# A nanobody interface on ribonuclease T

The binder covered a surface of Sphingomonadaceae ribonuclease T where strands, helices and loops brought tryptophans and histidines together with charged side chains. The binder was a 116-residue nanobody, and numbering is sequential along each chain. All structures were predicted, and each effect came from comparing computed interfaces rather than from measurement.

Target sequence: MRLKLLMALAALLIGPACAKKDAPSCVVPANLPRPMLEGPTVDQPRRLLPIGGYTLAITWSPEYCASRMSSPKDHARCGGEAGRFGFTLHGLWPDGEGAQWPQYCAPTRLVPDKVVREHFCSTPSPQLIQHEWEKHGTCMAKAPADYFARSGELFAALKFPDMEKMSGRTITAQAFQEAFAAANAGMHADQMRLNVGKQGWMEEVWICLDKSFRPTACPAHQGGAAPESSVRIR

Starting binder sequence: QLQLVESGGGLVQAGGSMRLSCAASGTIEDYYMGWHRQAPGKQRELVAKIRYDKIYYDDSVKGRFTISRDNTKNTVYLQMNSLKVEDTAVYYCAAIEGFKSGPEYWGQGTQVTVSS

## The CDR3 loop and CDR2

R to L at position 51, with K to Y at position 100, was a predicted loss for binding. In CDR2, R51 had formed a salt bridge with target E203 and a hydrogen bond with N195. In CDR3, K100 had lain against target W93 and W101 while pairing with D95. The mutant could not be placed reliably, perhaps because both charge pairs were gone.

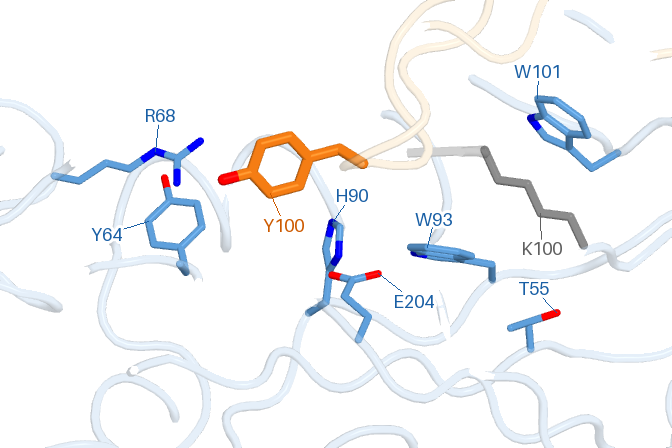
K to Y at position 100, overlaid on the earlier pose near target W93 and W101, with the old side chain gray, the new orange and target residues blue. Throughout, dashed lines are the polar contacts of just the one model drawn; the text goes by what most predictions agree on, which may be fewer bonds.

With G to T at position 102 and P to E at position 103, the modelled association seemed to deteriorate. The backbone of binder G102 had hydrogen-bonded to target K135, while P103 only grazed target Q44. No dependable pose emerged; the glycine and proline may have helped shape CDR3.

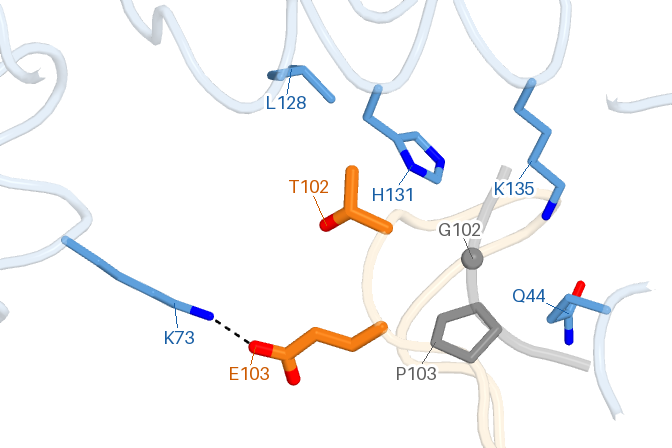
G to T at position 102 and P to E at position 103, near target Q44 and K135.

F to A at position 99 and Y to H at position 105 gave no predicted change in binding. Alanine still rested against target W93 and W206, and histidine turned a glancing contact with target D43 into a hydrogen bond. Either both CDR3 edits were tolerated or their effects cancelled; neither was kept.

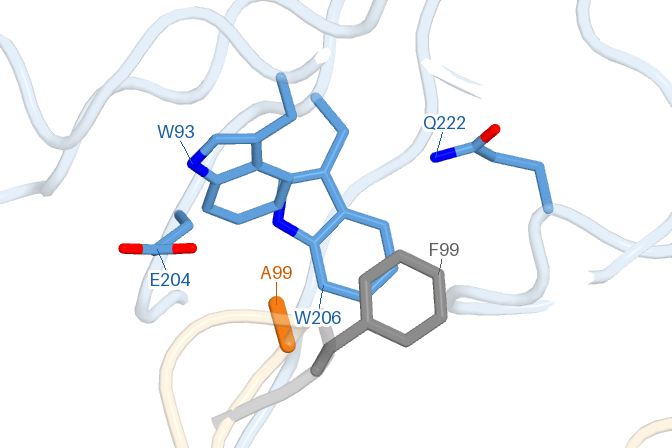
F to A at position 99, near target W93 and W206.

## The charged contacts

In silico, the affinity of the mutant with K to F at position 100 and E to L at position 104 declined relative to the running best. Binder E104 had formed a salt bridge with target R47 and a hydrogen bond with target Q103. Hydrophobic side chains could replace neither these bonds nor the lysine's pairing with target D95, which may explain why the pose became uncertain.

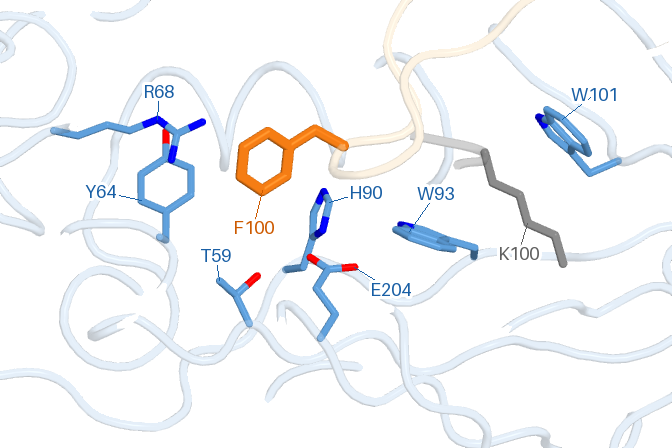
K to F at position 100, overlaid on the earlier pose near target W93 and W101.

The mutant with P to Q at position 103 and E to G at position 104, set against the running best, was a weaker predicted binder. Its placement was unresolved. Glycine offered target R47 no charge, and exchanging a proline while adding a glycine probably loosened the loop.

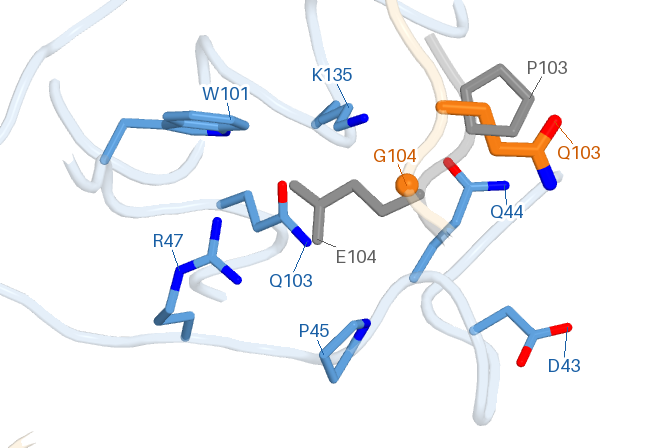
P to Q at position 103 and E to G at position 104, overlaid on the earlier pose near target Q44 and R47.

Y to N at position 52, with E to D at position 104, was a computed loss for binding. The ring of binder Y52 had covered target G197 and K198. Asparagine offered less packing surface, and aspartate kept the charge with a shorter reach toward target R47. Either could have contributed, and no trustworthy pose distinguished them.

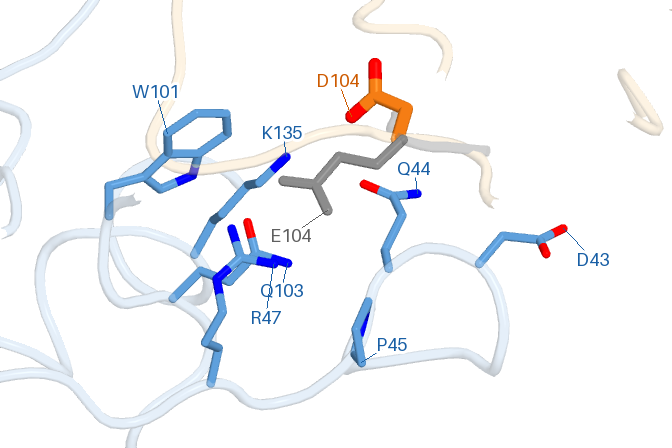
E to D at position 104, overlaid on the earlier pose near target R47 and Q103.

With R to K at position 51 and E to S at position 104, the predicted association seemed to weaken. The binder found no settled orientation. Lysine retained a charge for target E203 but lacked arginine's broad hydrogen-bonding group, while serine could not form a salt bridge with target R47.

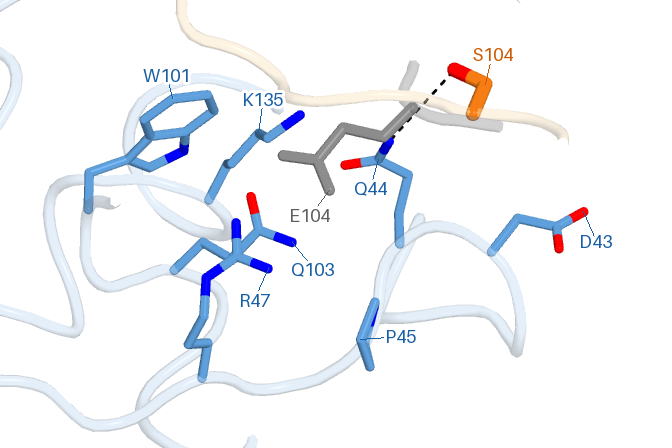
E to S at position 104, near target R47 and Q103.

R to Y at position 51 and F to L at position 99 made a worse predicted binder. Its contacts could not be assigned with confidence. Since alanine had been accommodated at position 99, the lost pairing with target E203 was the likelier cause, although it was not isolated.

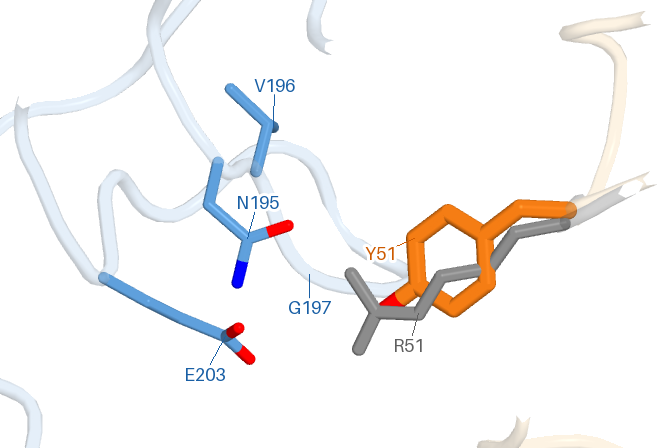
R to Y at position 51, overlaid on the earlier pose near target N195 and E203.

## The site around target H90

For V in place of S at position 101, computed affinity fell below that of the running best. This CDR3 serine had hydrogen-bonded to target H90 and E132, packed against H90 and W93, and bonded through its backbone to H131. Valine gave no reliable pose, suggesting that a branched, nonpolar side chain suited these polar surroundings poorly.

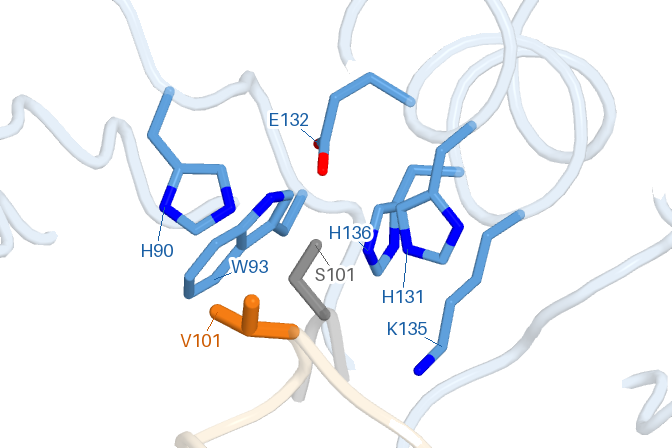
S to V at position 101, near target H90, H131 and E132.

Compared with the running best, still the starting design, the mutant with R to W at position 51 and S to Y at position 101 was expected to bind more weakly. Large rings replaced the binder's partners for target E203 and H90, and the pose was uncertain. Lost charge or crowding could have been responsible.

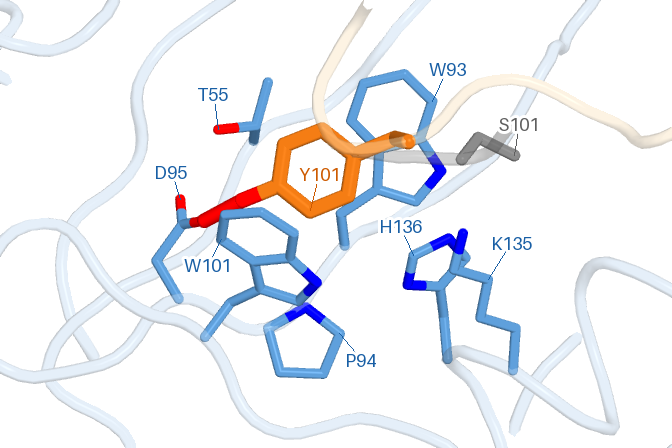
S to Y at position 101, near target W93, K135 and H136.

## The target's tryptophans

D to E at position 53, with F to Y at position 99, was a predicted gain for binding, and both edits were carried forward. Position 53 in CDR2 made no stable target contact with either residue. Tyrosine preserved the packing on target W93 and W206 and added packing and a hydrogen bond with Q222. Binder R51 also gained a bond to the backbone of target V196. The new hydroxyl offered a plausible explanation, but the edits were not separated.

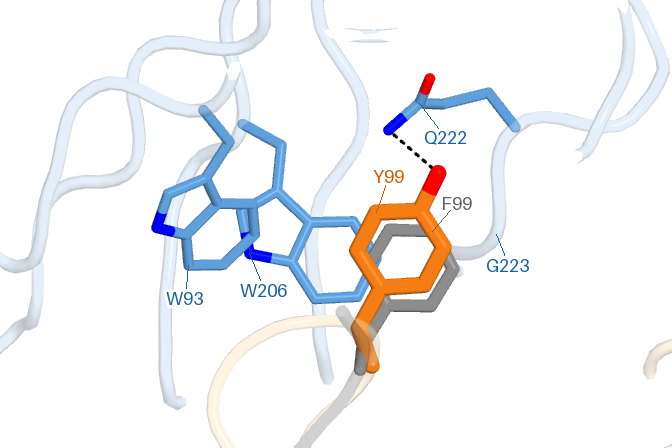
F to Y at position 99, near target W93, W206 and Q222.

With K to G at position 100 and P to D at position 103, the modelled association seemed to deteriorate sharply. No credible pose remained. Glycine removed both the hydrocarbon stem that had lain against target W93 and W101 and the charge that had met D95. Losing the proline may have further relaxed CDR3.

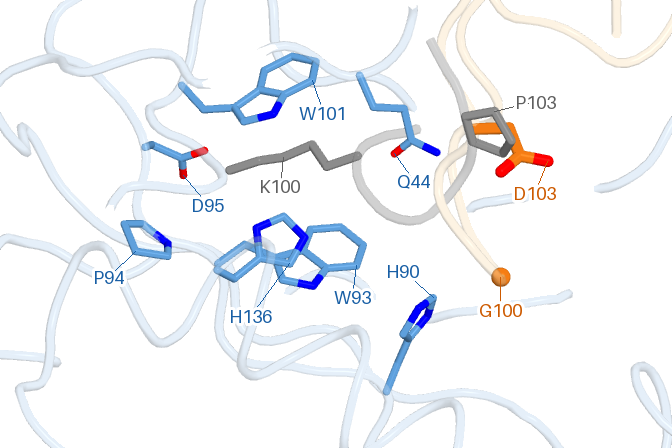
K to G at position 100 and P to D at position 103, overlaid on the earlier pose near target Q44, W93 and D95.

## The target segment from Q222 to A226

K to S at position 54 and Y to P at position 99 produced a better predicted binder, which became the running best. In CDR2, K54 had touched target A226 but sat near the like charge of R193. Serine instead packed on target G224 and hydrogen-bonded to its backbone. Proline kept contact with target W93 and W206 but lost Q222.

Elsewhere, binder E104 gained a backbone bond with target D43, Y52 lost its bond to the backbone of target K198, and S101 lost its packing on target H90 and W93. Relief of charge repulsion may have helped outweigh these losses.

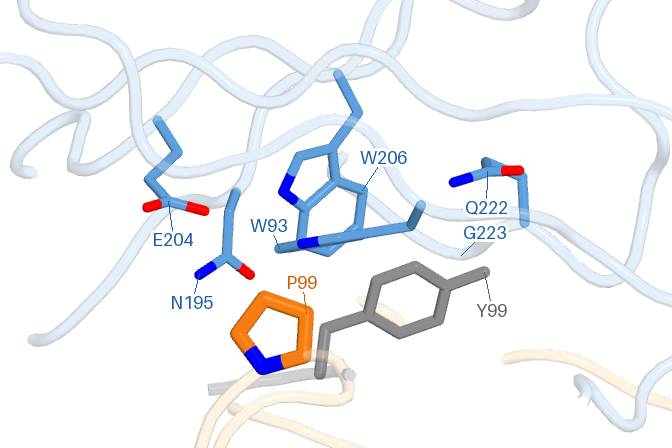
Y to P at position 99, near target W93, W206 and Q222.

In silico, the affinity of the mutant with S to N at position 54 and S to H at position 101 was on par with the running best, and neither edit was kept. Asparagine packed on target N195, V196 and G224 and bonded to the backbones of V196 and A225. Histidine gave up the bonds to target H90 and H131 and only brushed target W101 and K135. Framework residue L46 lost contact with target A99.

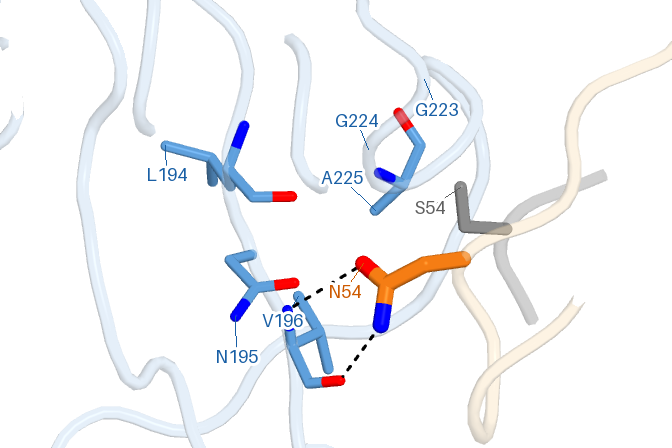
S to N at position 54, near target V196, G224 and A225.

The mutant with S to N at position 54 alone, set against the running best, was a weaker predicted binder. Asparagine hydrogen-bonded to target N195 and the V196 backbone, but the pose shifted. Although binder K100 gained packing on target H136, binder Y32, L46 and K49 lost contacts with target W206, A99 and H221, respectively. The local bonds apparently came at the expense of the wider fit. Histidine at position 101 thus seemed to have offset this cost in the preceding mutant, for reasons the contacts did not explain.

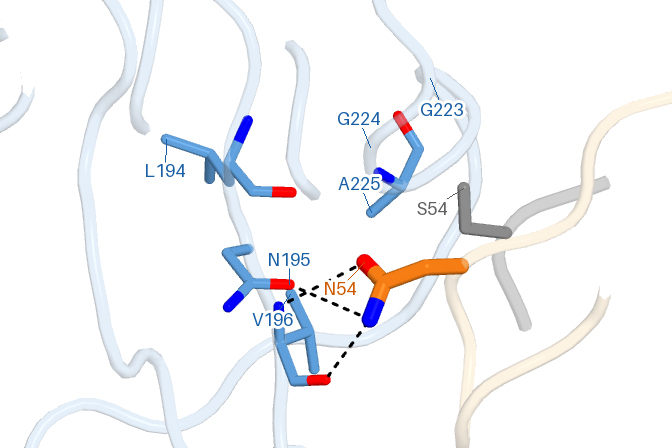
S to N at position 54, near target N195, V196 and G224.

P to Y at position 99 was a predicted gain for binding and was kept. The restored tyrosine packed on target W93 and W206, as proline had, and hydrogen-bonded to both the side chain and the backbone of Q222. This single edit isolated the advantage of tyrosine over proline, probably owed to those bonds.

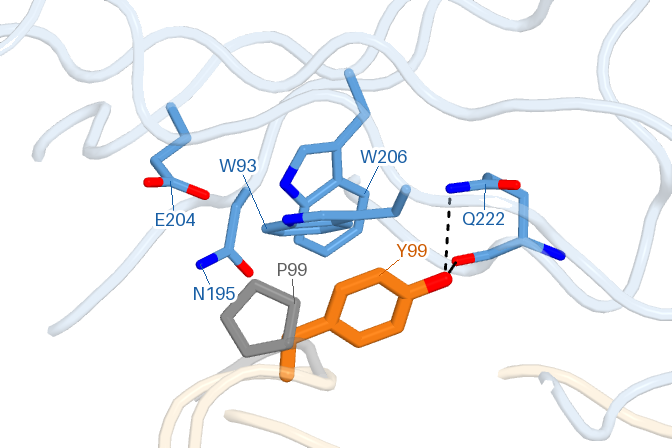
P to Y at position 99, near target W93, W206 and Q222.

## The whole interface

This last mutant was the best overall, with a confidently modelled interface and far better predicted binding than the start. It carried D to E at position 53, K to S at position 54 and F to Y at position 99. Only S54 distinguished it from the earlier running best containing E53 and Y99, supporting a benefit from the serine itself.

Final binder sequence: QLQLVESGGGLVQAGGSMRLSCAASGTIEDYYMGWHRQAPGKQRELVAKIRYESIYYDDSVKGRFTISRDNTKNTVYLQMNSLKVEDTAVYYCAAIEGYKSGPEYWGQGTQVTVSS

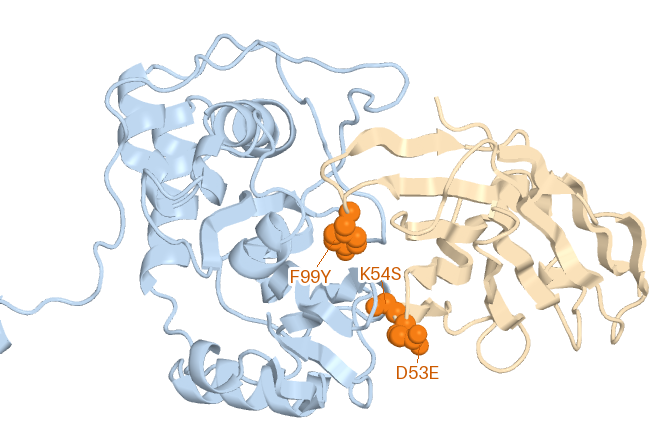
The final complex, with the target pale blue, the binder pale orange and side chains that differ from the start as orange spheres.

The predictions favored tyrosine at binder position 99, combining a ring for target W93 and W206 with a hydroxyl for Q222. At position 54, they favored a small, neutral serine against the target backbone at G224 and A225 over lysine or asparagine. E53 had no demonstrated role.

They also favored retaining binder R51, K100 and E104 opposite target E203, D95 and R47. Every mutant altering one of these fared worse, although each carried a second edit. Binder E29, Y32, K49 and Y56 supplied further contacts but were never varied. The changes to avoid, on these predictions, were breaking or shortening the charge pairs, placing nonpolar valine at position 101 and, less certainly, removing the ring at position 52 or the glycine and proline at positions 102 and 103.